# Minibinder design against a bacterial glutamyl-tRNA amidotransferase

A tyrosine sits on one helix of this site, an aromatic ring among serines, a methionine and many charged side chains. The target is a bacterial glutamyl-tRNA amidotransferase, possibly a single domain of it, and the binder is a 77-residue miniprotein. Every complex described here is a model, and every binding outcome a prediction drawn from it.

Target sequence: MNLLEKIDSDLKAAIKSGDRIRVDTLKMLKSDVSYEKGKTGKELTDDQLLELVMRSAKRRRESIKEFQKGNRQDLVEREMKELAVVEEYLPKQMSEDEIDAFISDKLSAMGAVTQKDLGRIMGEIMKELKGKADGSAVKTILSKKFENK

Starting binder: MTREELLNKIYFEGMDLIDEIMEKKGYGNPDLYYLEKELKDLFFDNEDDDNDDEDELDKIKAIFNEIVKKLKDILKQ

Co-folded model of the target and the binder:
């Protein structure tokens, strides 16, 4: 069962059980899929769908931070419940330390590399870490490895 | 215009506005949170119905127009 089929199946089950938070969250994910599909006219690959779910989780984490600053605990609680549902469809996320270690090992295996290689190396790392790490975090950590040279 | 065509049109227009607000003003706007939910509810509550009656489509358009007006007000802030 691919990721979209799992989301569809879980939405039907959530409707049947009356789990309102889960229904609302999965409907929003399906809306996001329809929106992305409309931009290209093509079905999303499993990798594109995984990236979409990652962005949804990131957006919710940022909203939680802003709602906390604004003392909107009602919205913090709602977003946290929705985030938990979204995270059911993601692999375990790597910490910054785990990302840093992965990048260091990758670079050491490549031998002598320069800033000219940055784009190629970024592409290889993102392919290997798809779904497990935020692209912005990878880019920041990778770029720092070259700044001290 | 069919119901499906109307729903797809209003959804894409609404989400483009929401994306623009998020890029310019950031995440976490409480009004934006509720408006996005209203837009998605409008889409999903109406997609399983084949009723192309003009009065029904006008009701959908009216709700969408209210959502868009509020989204544009956020952009102007």
């Amino acid at each position: 069962m691919n990721l979209l089929e799992k989301i569809d199946s879980d939405l039907k089950a959530a409707i049947k059980s009356g789990d309102r938070i889960r229904v609302d969250t999965l409907k929003m994910l399906k809306s996001d899929v329809s929106y992305e599909k409309g931009k290209t006219g093509k079905e999303l690959t499993d990798d594109q769908l995984l990236e979409l779910v990652m962005r949804s989780a990131k957006r919710r984490r940022e909203s939680i931070k802003e709602f906390q600053k604004g003392n909107r605990q009602d919205l913090v609680e709602r977003e946290m419940k929705e985030l938990a549902v979204v995270e059911e469809y993601l692999p375990k996320q790597m910490s910054e330390d785990e990302i840093d270690a992965f990048i260091s090992d990758k670079l050491s295996a490549m031998g002598a590399v320069t800033q000219k290689d940055l784009g190629r190396i970024m592409g290889e790392i993102m392919k290997e870490l798809k779904g497990k790490a935020d692209g912005s975090a990878v880019k920041t950590i990778l770029s720092k490895k070259f700044e001290n040279k | 215009m069919t119901r499906e065509e109307l729903l797809n049109k209003i959804y894409f227009e609404g989400m483009d506005l929401i994306d623009e607000i998020m890029e310019k003003k950031g995440y976490g706007n409480p009004d934006l949170y509720y408006l996005e939910k209203e837009l998605k509810d409008l889409f999903f509550d109406n997609e399983d119905d084949d009723n192309d009656d003009e009065d029904e489509l006008d009701k959908i358009k009216a709700i969408f127009n209210e959502i868009v007006k509020k989204l544009k007000d956020i952009l102007k802030q």

Each mutant is built on the template, the best design so far, and compared with it. The starting binder has no reliably modeled position on the target.

1. If M22->E is applied to the binder, predicted binding stays about flat. With either methionine or glutamate at this first-helix position, the binder finds no dependable placement. The template is unchanged.

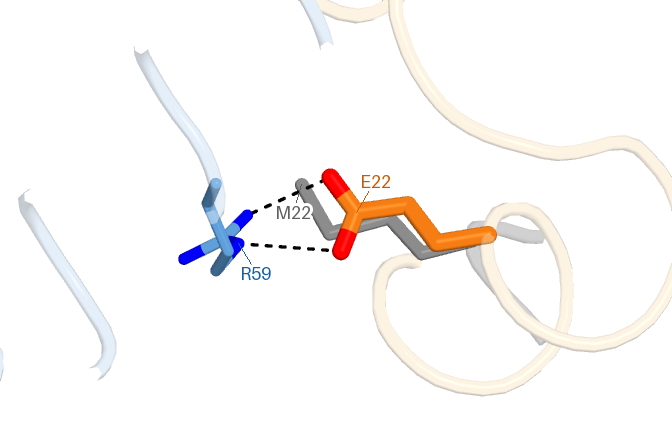
M22->E near target R59, with the old side chain in gray, the new one in orange and target residues in blue. Throughout, dashed lines are the polar contacts of just the one model drawn; the text follows the consensus of the predictions, so the two can differ.

2. Predicted binding after D16->A is on par with the template's. The small alanine, also in the first helix, rests against target Y35, but that contact brings no clear gain, and D16 stays.

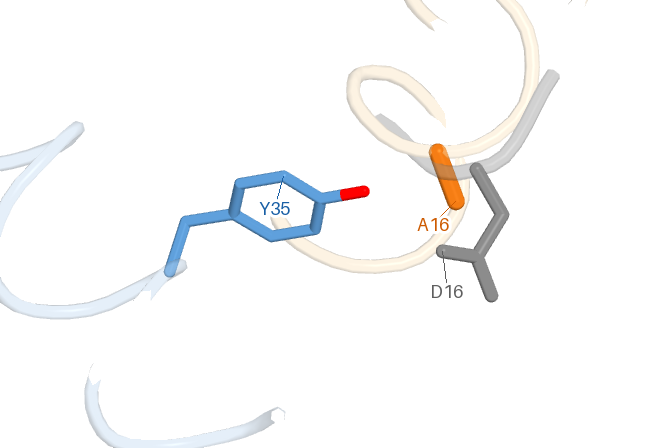
D16->A beside target Y35.

3. Our model suggests that F44->Y has little effect on recognition of the target. Adding a hydroxyl to this second-helix ring leaves the binder's placement uncertain, and the mutation is dropped.

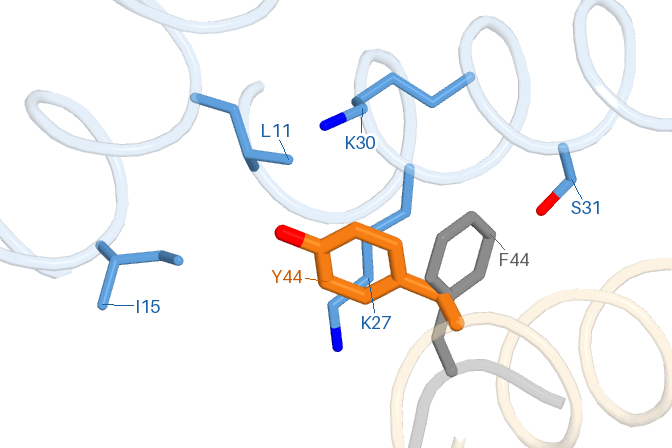
F44->Y with target L11, I15, K27, K30 and S31.

4. Computed for F44->G: weaker binding. Neither version docks convincingly, so contacts cannot explain the loss. Glycine removes the ring and tends to destabilize helices, which may be why it falls short where tyrosine is tolerated. F44 stays.

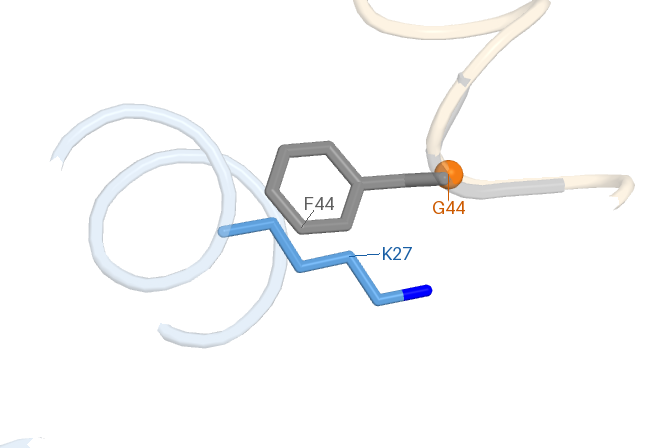
F44->G near target K27, with the old binder superimposed on the new pose.

5. M15->R is worth a look, because it improves predicted binding. The binder now takes a defined position, with this first-helix arginine forming a salt bridge to target D32 and lying against target Y35. A charge pair that methionine cannot make plausibly anchors the helix, despite the like charge of target R59 nearby. This mutant becomes the template.

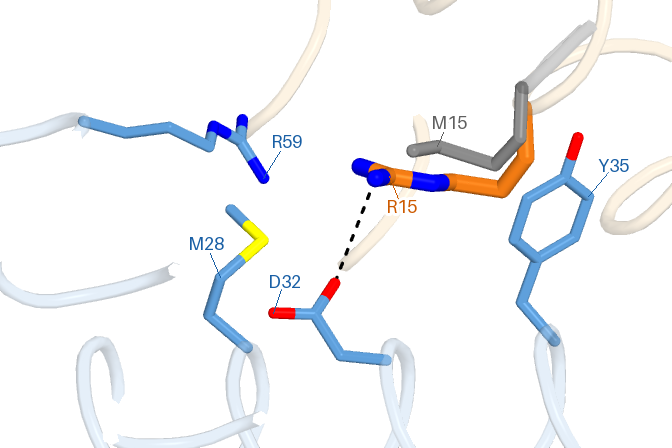
M15->R with target M28, D32, Y35 and R59.

6. When it comes to Y11->F + F12->Q, modeled binding gets better. In the first helix, position 11 gives up a hydrogen bond to target S31, still touches that serine, and adds packing against target Y35. Position 12 keeps its contact with target Y35 and G38, loses target K39, and gains a hydrogen bond to the Y35 backbone. The pair may fit more closely around the tyrosine, though neither mutation can be credited alone. Both are carried forward.

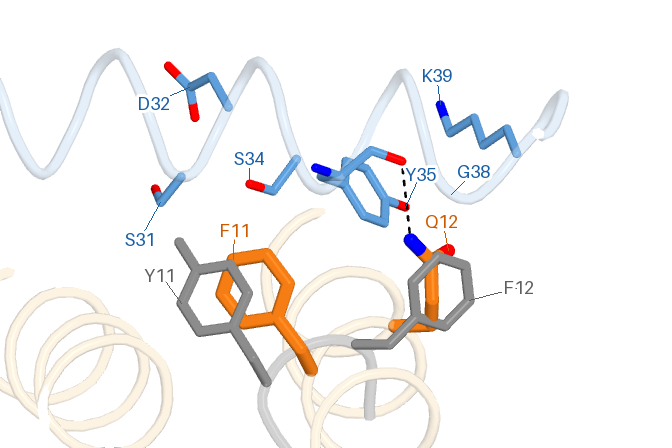
Y11->F + F12->Q with target S31, S34, Y35, G38 and K39.

7. If K37->R is applied, predicted binding goes up. The lysine, in the second helix, bridges to target D24 and E82 and lies near target R78. The arginine keeps only the E82 bridge and lies near target R60 instead. Those changes do not obviously explain the gain, although binder R15 also acquires a hydrogen bond to the backbone of target S31. R37 joins the template.

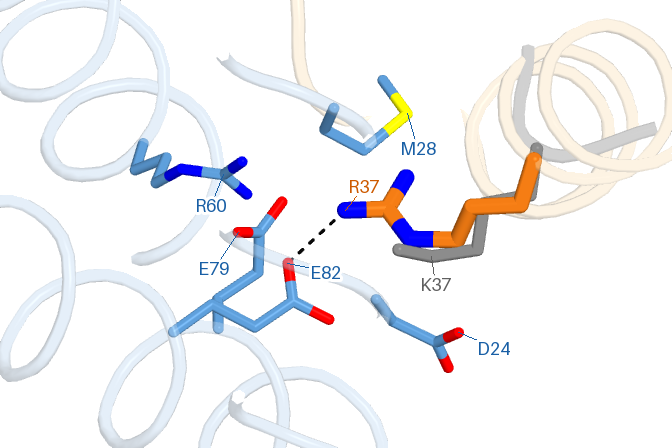
K37->R with target D24, M28, R60, E79 and E82.

8. Modeled binding after Q12->I is about level with the template's. Isoleucine lies against target Y35 and G38 just as glutamine does, which suggests that a polar side chain is not essential here. Q12 is retained.

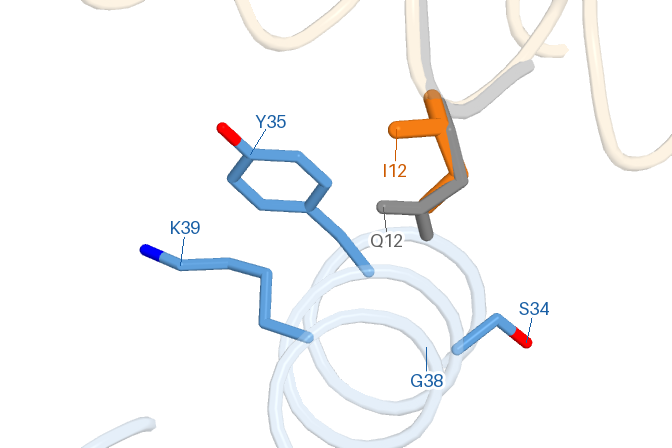
Q12->I with target S34, Y35, G38 and K39.

9. Our model suggests that Q12->M + Y33->L severely hinders recognition. In the template, binder Y33 reaches from the second helix to pack against target F67, L75, R78 and E79, and hydrogen-bonds to R78 and E82. Leucine touches only target E66, while methionine at 12 keeps target Y35 but loses G38. The binder shifts: its F11 leaves target S31, S34 and Y35 for M28, its D19 pairs with target K39, and its Y34 meets target F67. Losing the Y33 ring is a plausible cause, but the mutations are not separated here. Both are dropped.

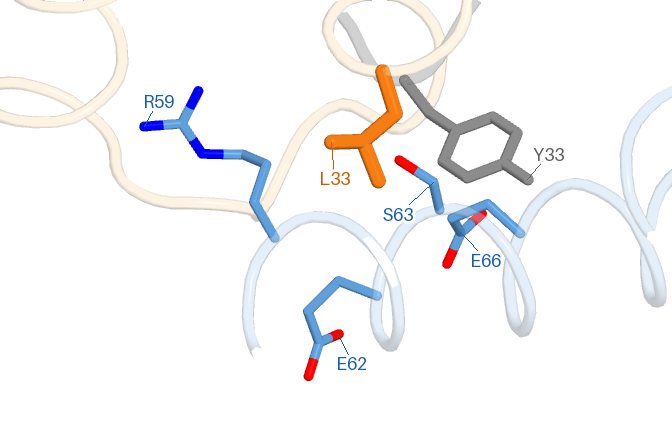
Y33->L with target R59, E62, S63 and E66, with the old binder superimposed on the new pose.

10. Computed for Y33->H: weaker binding. Histidine still packs against target F67, L75 and E79, but exchanges the hydrogen bonds to R78 and E82 for one to E79. Binder R37 gains a bridge to target E79 while coming close to the like charge of R78. The smaller ring apparently cannot match tyrosine's reach across both nonpolar and charged partners, so Y33 stays.

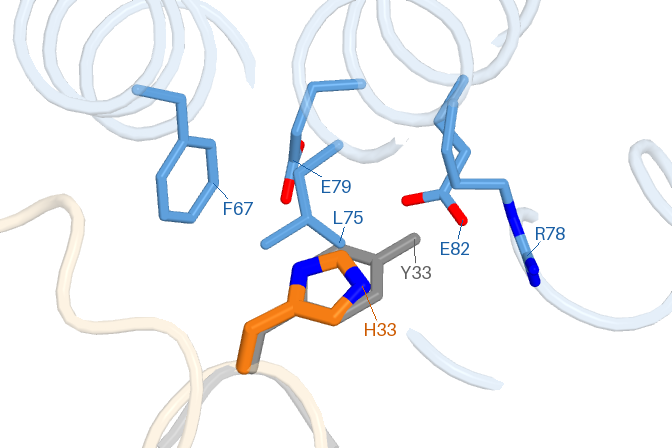
Y33->H with target F67, L75, R78, E79 and E82.

11. D16->E is worth a look, because it barely moves predicted binding. Aspartate both touches and hydrogen-bonds to target Y35, whereas the longer glutamate only touches it. That bond seems to count for little, in keeping with the earlier neutral result for alanine. The template keeps D16.

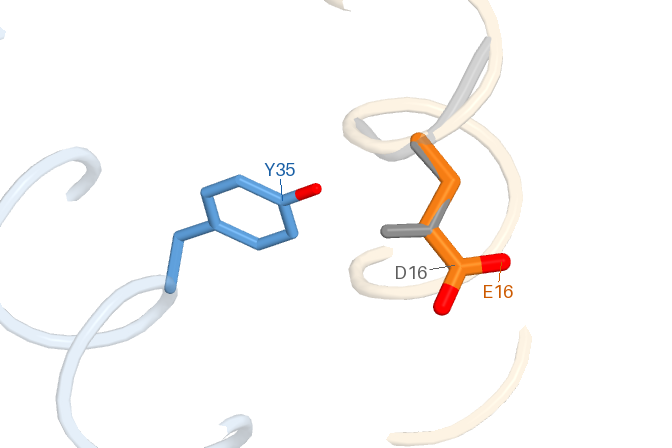
D16->E beside target Y35.

12. As for K40->Q, modeled binding gets worse. Both side chains extend from the second helix along target K27 and M28, but glutamine replaces the salt bridge to target D24 with hydrogen bonds to the backbone of D24 and M28. Binder M22 also loses contact with target R59. Neutral hydrogen bonds appear to be a poor substitute for the charge pair, and K40 stays.

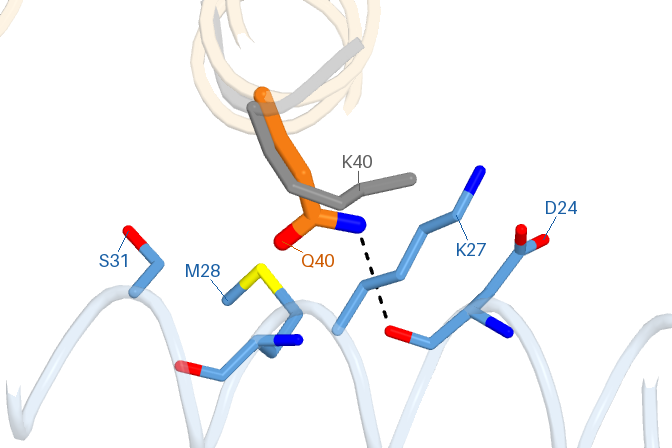
K40->Q with target D24, K27, M28 and S31.

13. If R15->Q is applied, predicted binding goes down. Glutamine keeps the contact with target Y35 but loses arginine's salt bridge to D32 and its hydrogen bonds to the S31 side chain and backbone. Binder F11, Q12 and D16 lose packing on target S34, G38 and Y35, respectively. Binder K40 picks up target D32 and S31, apparently without making up the difference. The mutation is dropped.

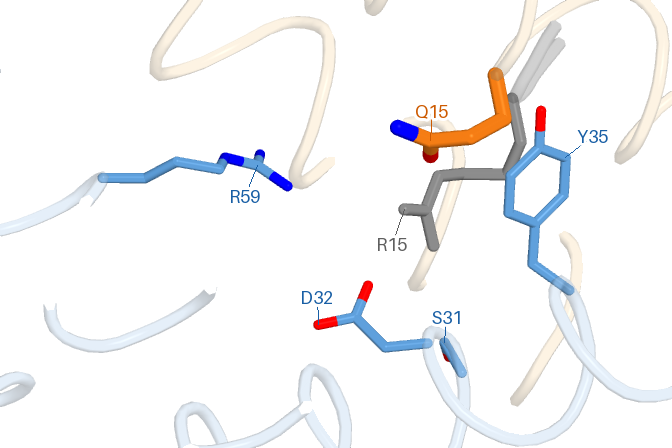
R15->Q with target S31, D32, Y35 and R59.

14. Predicted binding after R15->I is worse than the template's. Isoleucine also touches only target Y35, with the same losses along the first helix and the same new contacts for binder K40. The backbone of binder Y27 gains a hydrogen bond to target S63. Since polar and nonpolar replacements both fall short, arginine's charge and reach probably matter most. R15 stays.

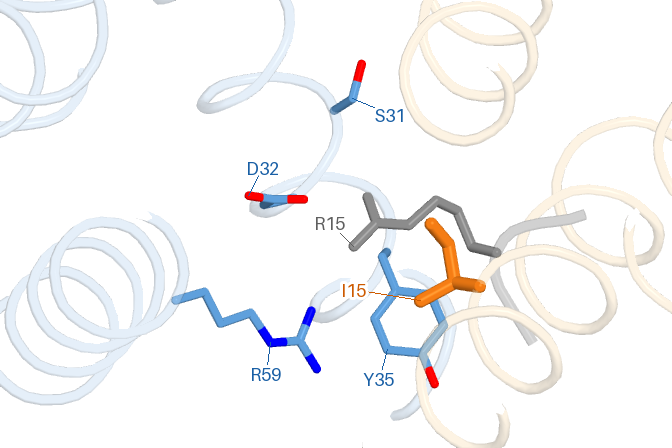
R15->I with target S31, D32, Y35 and R59.

15. Our model suggests that E36->N enhances recognition. This second-helix position still packs against target M28 but gives up a salt bridge to target R59, and binder D19 loses a hydrogen bond to target Y35. In exchange, binder R37 bridges to target D24, binder K40 touches target S31, and the backbone of binder Y27 bonds to target S63. The shorter, neutral side chain may let its neighbors settle more favorably. This mutant becomes the template.

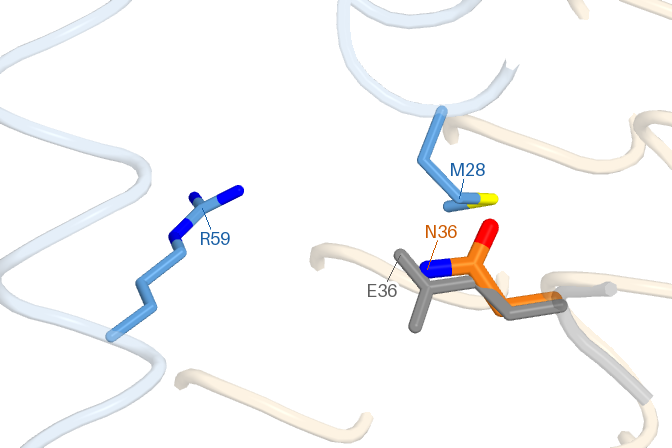
E36->N with target M28 and R59.

16. Computed for L32->N: much weaker binding. Binder L32, in the second helix, makes no lasting contact with the target, yet with asparagine there the complex can no longer be modeled reliably. The leucine may support the binder's own fold, which a polar replacement could disturb. L32 stays.

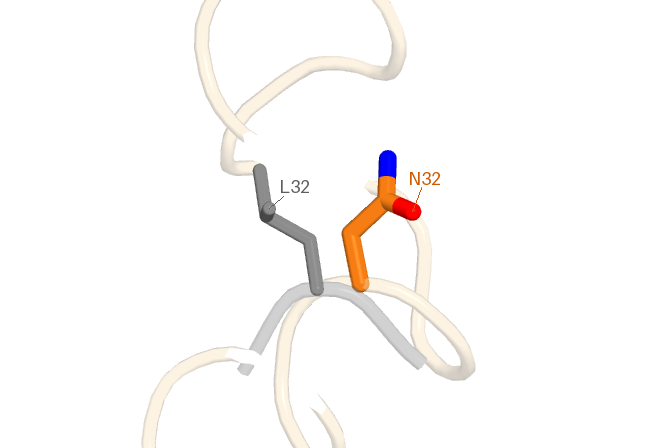
L32->N, with no target residue near enough to be drawn.

The best design carries Y11->F + F12->Q + M15->R + E36->N + K37->R. It is predicted to bind far better than the starting binder, and its interface is modeled with confidence.

Final binder: MTREELLNKIFQEGRDLIDEIMEKKGYGNPDLYYLNRELKDLFFDNEDDDNDDEDELDKIKAIFNEIVKKLKDILKQ

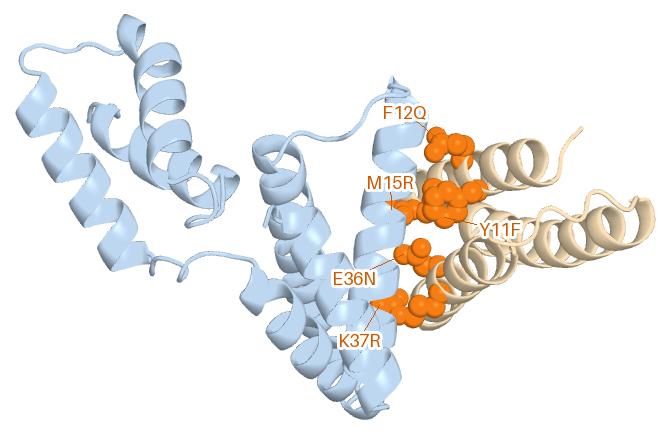
The final complex, with the target in pale blue, the binder in pale orange and side chains that differ from the start as orange spheres.

The predictions favor a binder that surrounds target Y35 with its first helix. Arginine at binder position 15 is central, pairing with target D32 and hydrogen-bonding to S31. F11 and Q12 pack alongside, and D19 bridges to target R59. There is some freedom here, since position 12 accepts isoleucine and position 16 accepts glutamate.

On the second helix, the models favor tyrosine at 33, with its ring against target F67 and L75 and its hydrogen bonds to R78 and E82. They also favor positive side chains facing the target's acids, R37 for D24 and E82 and K40 for D24, and asparagine over glutamate at 36, against target M28. They disfavor neutral replacements at 15 or 40, a smaller side chain at 33, glycine at 44, and a polar residue in place of L32, even though that leucine lies outside the interface.